Scientist: Which surface does this binder cover? The target is a DeoR/GlpR transcriptional regulator from Lactobacillales, possibly just one domain.

Target: MNIRQEKICELVKEKNFMSIMELSKQLHYSESTVRRDLTVLENLKMIKRISGGAIYCKRRTYRRSHRN

Starting minibinder: SVEEEAEELMDLAQDMVISADEILRRGSPNFKDELLDMVDRLAKGGGKRAQRIKRRTKRFIRKAPGKPSEVSVPLFKLIMKAAKEEVKELESQ

In silico complex, binder last:
């Protein structure tokens, strides 16, 4: 997880819901970049993607699985 | 306790947003009725703050556009805003 993705994750956690447009504007990344990063973060179980944005899932903060 | 009630209010809002997203993505002709029914079901048995979140959410749904894609983000933001305002009020007492 890179620094850009960490910033996205922290904002979603703080706000509970962030739209792609809001993330793009606040962090100064393209919407395409934000969408790709949200896919990575969802695969890592850090956030849940929903239409137009992402929501924080407080029951489960995915920690990186140990890779063999 | 205040912490437990705040957690329950935010859980309610999260459940509403997730369920709303599922309903809107399906996009049935009666999606507004499905949204109204979902909000009633999730807030059933909740206290006065949960009922205020429900009423505010239902008012928004009734006024919303008839096109599901135009409803998603504005509705999710309204639900979260309503819940955060109730939590803030709760914590100020």
């Amino acid at each position: 997880m890179n620094i850009r993705q960490e910033k996205i994750c922290e904002l979603v956690k703080e706000k509970n819901f962030m739209s792609i447009m809001e993330l793009s504007k606040q962090l100064h990344y393209s919407e395409s970049t934000v969408r790709r990063d949200l896919t990575v973060l969802e695969n890592l179980k850090m956030i849940k993607r929903i239409s137009g944005g992402a929501i924080y899932c407080k029951r489960r903060t995915y920690r990186r699985s140990h890779r063999n | 306790s205040v912490e437990e009630e705040a957690e329950e209010l935010m859980d309610l809002a999260q459940d509403m947003v997730i369920s709303a997203d599922e309903i809107l993505r399906r996009g049935s002709p009666n999606f507004k009725d499905e949204l109204l029914d979902m909000v009633d079901r999730l807030a059933k048995g909740g206290g006065k703050r949960a009922q205020r979140i429900k009423r505010r959410t239902k008012r928004f749904i009734r006024k919303a556009p008839g096109k599901p894609s135009e409803v998603s983000v504005p509705l999710f933001k309204l639900i979260m805003k309503a819940a955060k305002e109730e939590v803030k009020e709760l914590e100020s007492q």

Colleague: Mostly loops. Binder helix 1 runs along target K48 to K58, while helix 4 covers target K15 to E22 and reaches I50 to I55. All the structures and outcomes here are computational predictions, with no measurements behind them.

Scientist: Take binder mutations R25->H and M80->Q. R25 grazes target S51, and M80 rests on I55.

Colleague: The modelled interface deteriorates sharply. H25 still grazes S51, but Q80 leaves I55 and only brushes target K15, N16 and F17. A polar amide may suit this hydrophobic spot poorly.

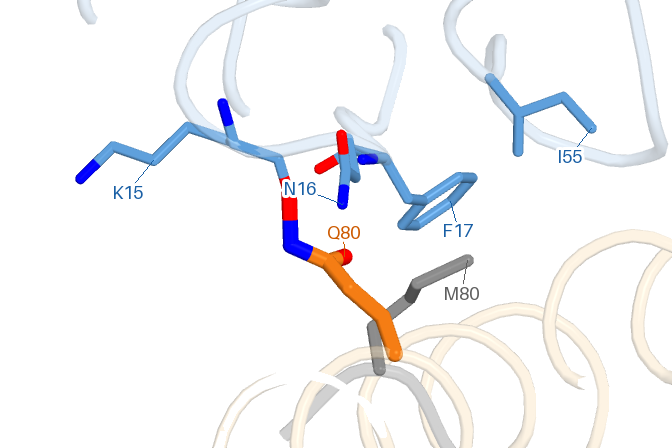
M80->Q near target K15, N16, F17 and I55, with the old side chain gray, the new one orange and target residues blue. These views use one predicted model apiece and draw its polar contacts as dashes; the text follows the consensus of the predictions, so the two can differ.

Scientist: What about I18->Q, K77->Y and K84->Q? I18 lies against target K48, K77 touches F17 and salt-bridges E22, and K84 contacts N16 and hydrogen-bonds to K15's backbone.

Colleague: The modelled interface holds level, so the baseline stays. Q18 moves to target I55, Q84 keeps the backbone bond, and Y77 touches F17 and bonds to S19's backbone, perhaps offsetting the lost salt bridge.

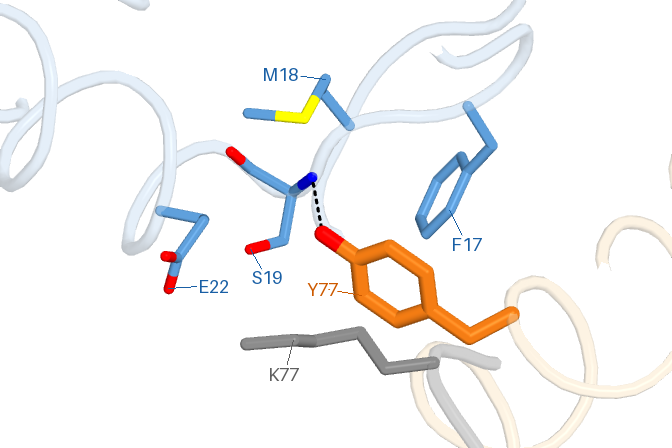
K77->Y with target F17, M18, S19 and E22.

Scientist: And D21->Y, S72->K and V73->T? D21 touches target I50 and hydrogen-bonds to S51's side chain and backbone. S72 skims S51, and V73 nestles against F17, S19 and G52.

Colleague: The deterioration is large, with no reliable pose predicted. Tyrosine probably cannot reproduce aspartate's short-range bonds, though any of the three could contribute.

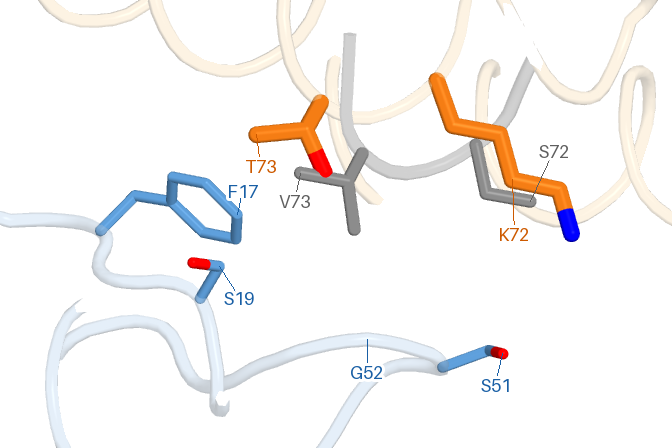
V73->T and S72->K with target F17, S19, S51 and G52.

Scientist: Suppose I18->E, K77->H and K84->S, at the positions meeting target K48, F17 and E22, and K15 and N16.

Colleague: The modelled interface is essentially unchanged, as is the baseline. E18 salt-bridges target K48, and H77 keeps F17 while hydrogen-bonding to E22. But S84 hardly reaches N16, and binder V17 and M80 leave I55, so gains and losses may cancel.

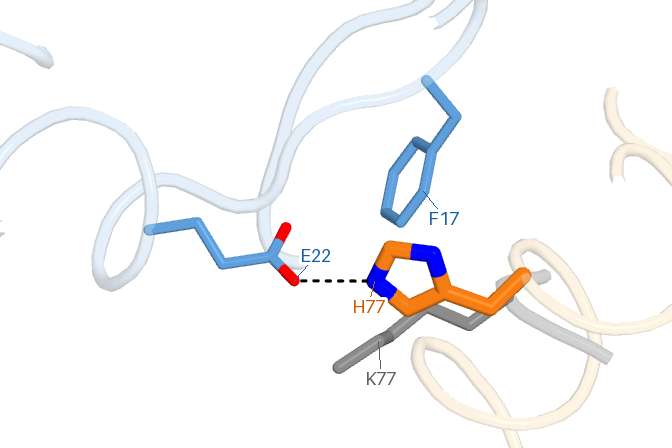
K77->H with target F17 and E22.

Scientist: How do E7->N, D21->E and R25->N fare? E7 pairs with target K58, while D21 bonds to S51 and R25 skims it.

Colleague: The modelled interface deteriorates severely, leaving no trustworthy pose. Glutamate keeps the charge at 21, but its extra carbon may misplace the carboxylate. The lost pairing with target K58 could matter too.

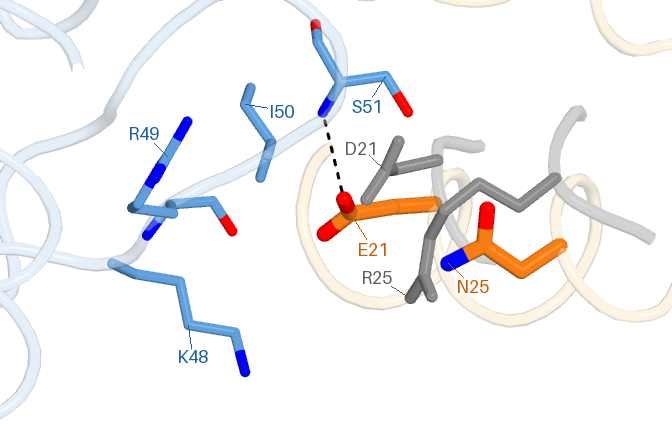
D21->E and R25->N with target K48, R49, I50 and S51.

Scientist: Consider Q14->H and K63->E. Q14 lies on target I55 and bonds to Y56's backbone. K63, on helix 3, has no lasting contact.

Colleague: The modelled interface improves, making this the baseline. H14 keeps both contacts, E63 stays clear, and binder K84 gains target K15 and a bond to E14's backbone. A rigid ring may hold the bond to Y56 better, or the charge reversal may suit this basic target.

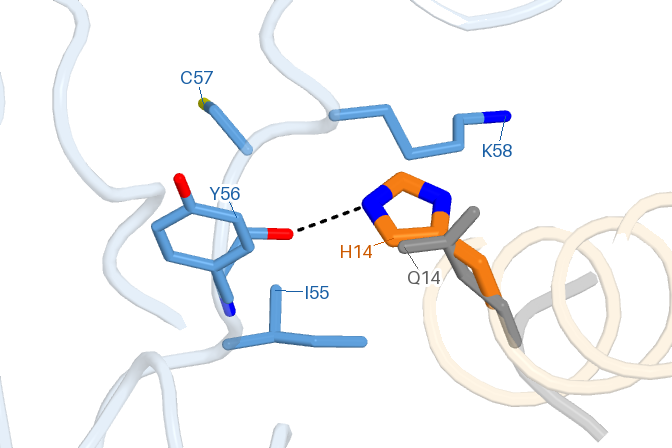
Q14->H with target I55, Y56, C57 and K58.

Scientist: From there, E7->H and D21->L? E7 now touches target T61, and D21 still holds I50 and S51.

Colleague: No dependable pose emerges, a large deterioration. Leucine is close to aspartate in shape, but its side chain cannot hydrogen-bond to target S51, a likely cause.

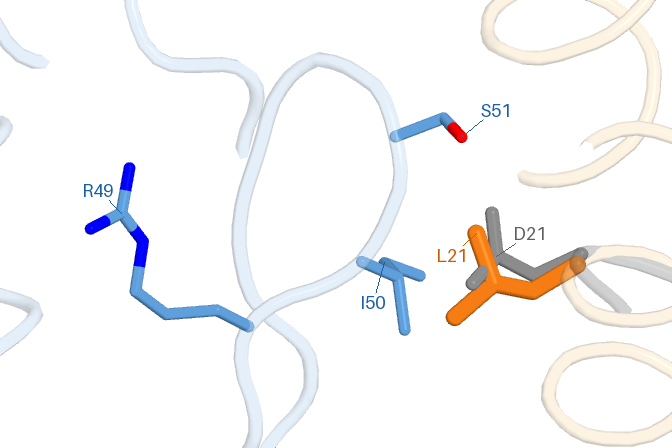
D21->L with target R49, I50 and S51, the variant laid onto the earlier design's pose.

Scientist: What of H14->Q with S92->A? H14 contacts target I55 and Y56's backbone, and S92 has no steady partner.

Colleague: The modelled interface deteriorates. Q14 keeps those contacts and adds target C57, so contacts don't explain it. With A92 away from the target, the result hints that histidine is preferable at 14.

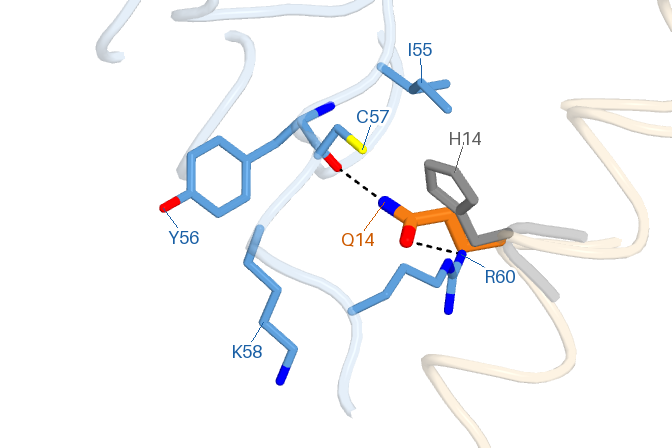
H14->Q with target I55, Y56, C57, K58 and R60.

Scientist: Then I18->Y, D21->N and F76->Y? I18 meets target K48, D21 bonds to S51, and F76 sits against F17, I50 and S51.

Colleague: The deterioration is steep, and the pose becomes uncertain. Asparagine swaps an accepting oxygen for a donor, which may spoil the bonds to target S51. Either tyrosine might also crowd the site.

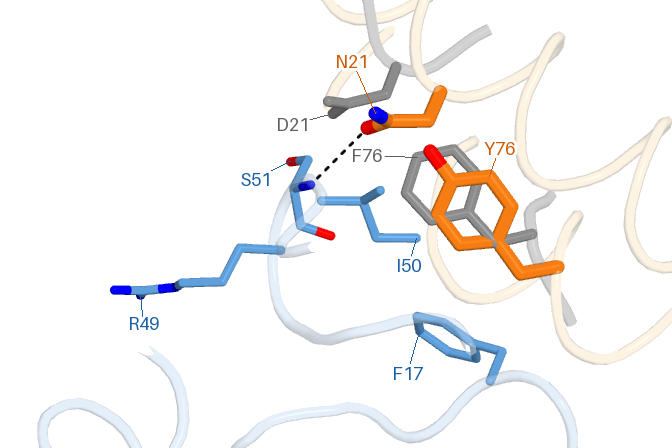
F76->Y and D21->N with target F17, R49, I50 and S51.

Scientist: How about R25->Y and K77->L? R25 brushes target S51, and K77 spans F17 and E22.

Colleague: Here the modelled interface deteriorates. Y25 has no steady contact, L77 keeps only target F17, binder V73 loses S19, and K84 loses its hydrogen bonds. Position 77 may need a polar group, which lysine, tyrosine and histidine all supply.

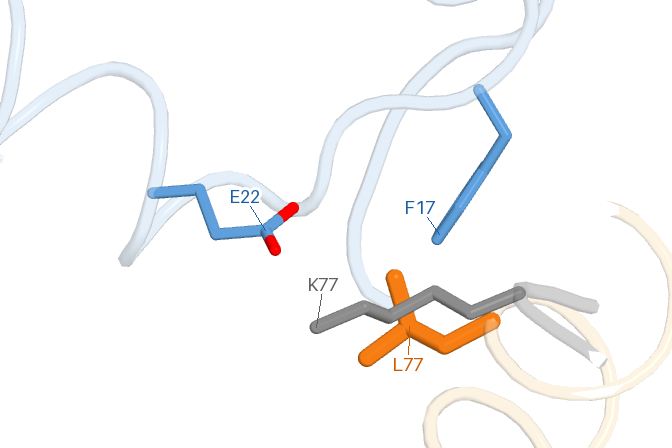
K77->L with target F17 and E22.

Scientist: Take E7->K, K77->H and M80->V. E7 touches target T61, K77 meets F17 and E22, and M80 now rests on N16 and I55.

Colleague: This variant improves the modelled interface and becomes the baseline. K7 has no steady partner, H77 touches target F17 and hydrogen-bonds to E22, and V80 keeps only N16. Histidine may fit neatly between ring and acid, but contacts are lost overall and don't explain the gain.

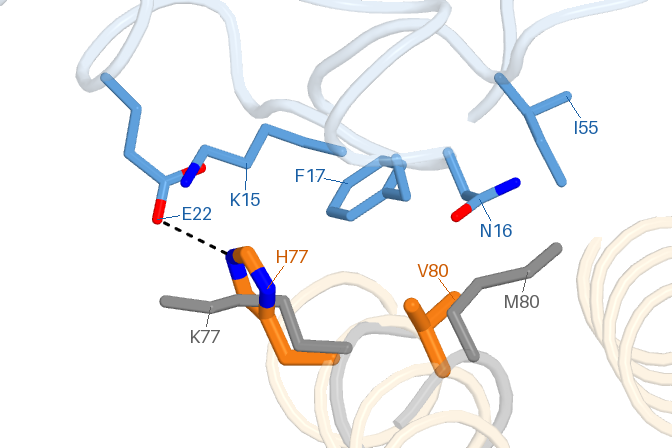
M80->V and K77->H with target K15, N16, F17, E22 and I55.

Scientist: And S72->M with V73->M? S72 skims target S51, while V73 fits against F17, S19 and G52.

Colleague: The modelled interface deteriorates greatly. M72 presses on target S51, and M73 keeps F17 and G52 but loses S19. Long side chains may prop the helix away from these loops.

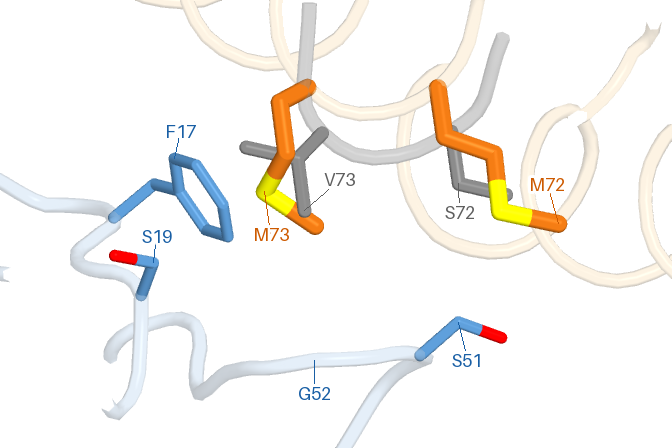
V73->M and S72->M with target F17, S19, S51 and G52.

Scientist: What happens with D11->N, V73->T and V80->I? D11 currently has no stable contact, V73 meets target F17, S19 and G52, and V80 touches N16.

Colleague: The modelled interface deteriorates, although N11 bonds to target K58 and I80 keeps N16. T73 retains only F17. Threonine matches valine's shape, so this spot may prefer a nonpolar side chain.

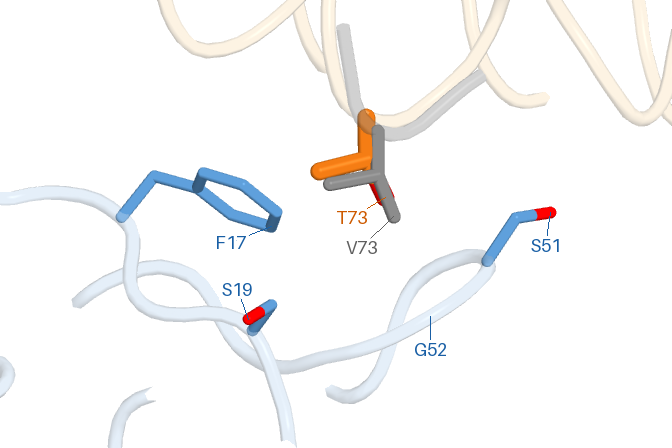
V73->T with target F17, S19, S51 and G52.

Scientist: Consider D11->I, D15->N and D21->F. Of these aspartates, only D21 steadily engages the target, at I50 and S51.

Colleague: It is a major deterioration, without a credible pose. Phenylalanine cannot make the bonds to target S51, and removing three acids may also reduce attraction to a basic surface.

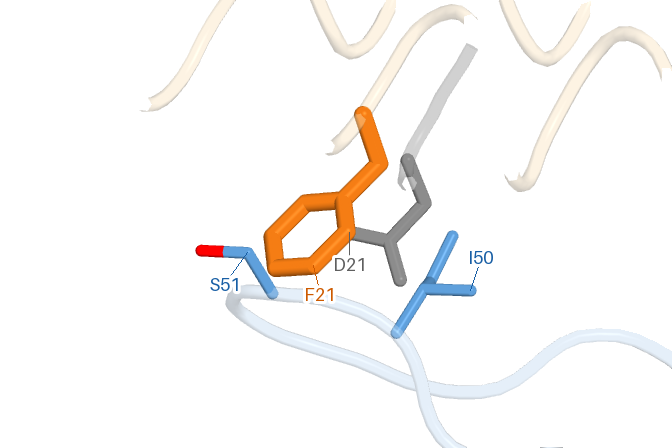
D21->F with target I50 and S51.

Scientist: How about H14->V and V80->W? H14 holds target I55 and Y56's backbone, and V80 touches N16.

Colleague: The modelled interface deteriorates heavily. V14 touches only target C57, W80 lies on N16 and F17, and binder K84 loses its bond to E14. Losing the bond to Y56 is a plausible cause, though tryptophan may also be too large.

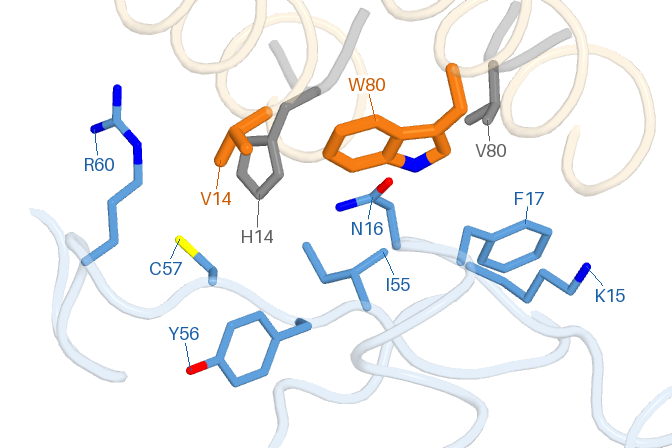
H14->V and V80->W with target K15, N16, F17, I55, Y56, C57 and R60.

Scientist: What about R25->K, F76->L and H77->Q? R25 grazes target S51, F76 covers F17, I50 and S51, and H77 meets F17 and E22.

Colleague: A large deterioration follows in the modelled interface. K25 still grazes S51, but L76 keeps only target I50, and Q77 only F17. Binder V73 and V80 lose contacts too, suggesting that the two rings help seat helix 4.

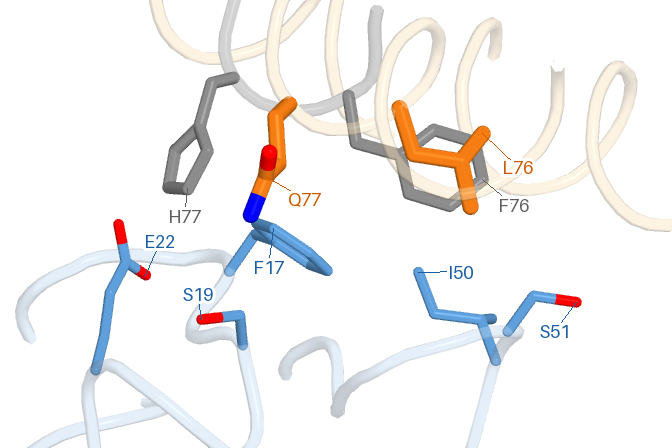
F76->L and H77->Q with target F17, S19, E22, I50 and S51.

Scientist: Suppose K7->R, H14->Q and D15->F. Only H14 has steady contacts, with target I55 and Y56's backbone.

Colleague: The modelled interface deteriorates. Q14 preserves both, and R7 and F15 find no partner, so contacts offer no explanation. It does fit the earlier hint favoring histidine.

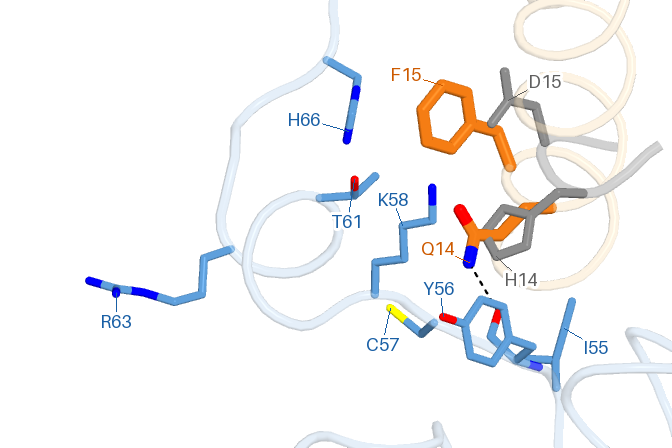
H14->Q and D15->F with target I55, Y56, C57, K58, T61, R63 and H66.

Scientist: And S72->A, F76->W and V80->F? S72 skims target S51, F76 covers F17, I50 and S51, and V80 touches N16.

Colleague: The modelled interface improves, and the baseline takes all three. A72 still skims S51. W76 keeps target F17 and I50 and hydrogen-bonds to S51's backbone, F80 spans N16, F17, I55 and Y56, and binder H14 now leans on Y56. The larger rings probably fill the space between the loops, though neither is tested alone.

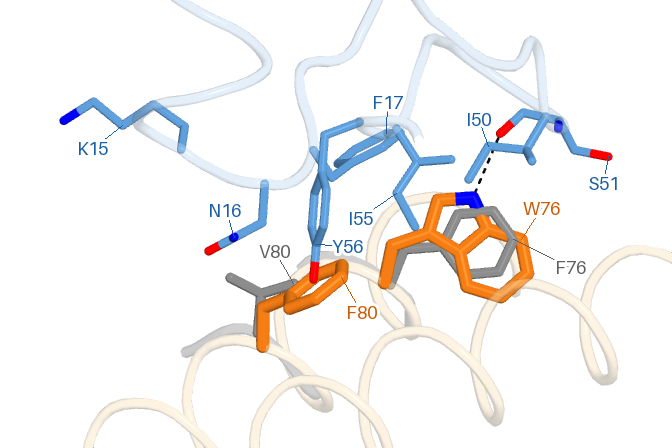
F76->W and V80->F with target K15, N16, F17, I50, S51, I55 and Y56.

Scientist: Which design comes out best overall?

Colleague: That last variant, whose modelled interface is confident and greatly improved over the start. It carries E7->K, Q14->H, K63->E, S72->A, F76->W, K77->H and M80->F.

Final sequence: SVEEEAKELMDLAHDMVISADEILRRGSPNFKDELLDMVDRLAKGGGKRAQRIKRRTKRFIREAPGKPSEVAVPLWHLIFKAAKEEVKELESQ

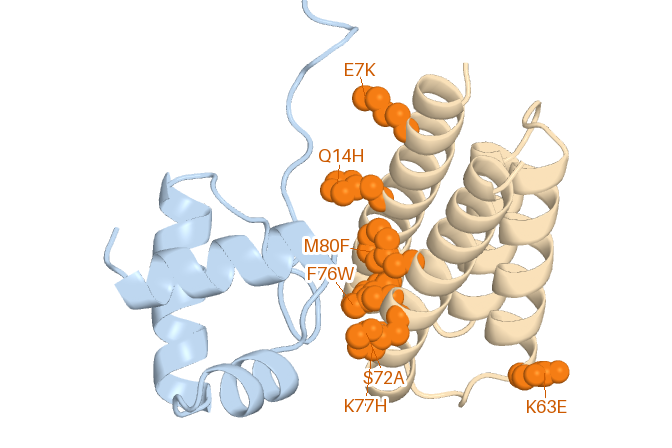
The final complex, target pale blue and binder pale orange, with side chains that differ from the start as orange spheres.

Scientist: So what does this target want from a binder?

Colleague: On helix 1, the predictions favor aspartate at 21, bonded to target S51. Every variant replacing it loses a reliable pose, though always alongside other mutations. They also favor histidine at 14 against target I55 and Y56, supported by binder V17 on I55, I18 on K48 and D15 paired with K58.

On helix 4, they favor surrounding target F17 with compact, nonpolar V73, aromatic W76 and F80, and a residue at 77 that also makes a polar contact, such as histidine with E22. They disfavor variants with long side chains at 72 and 73, threonine at 73, leucine at 76 or 77, or glutamine or tryptophan at 80.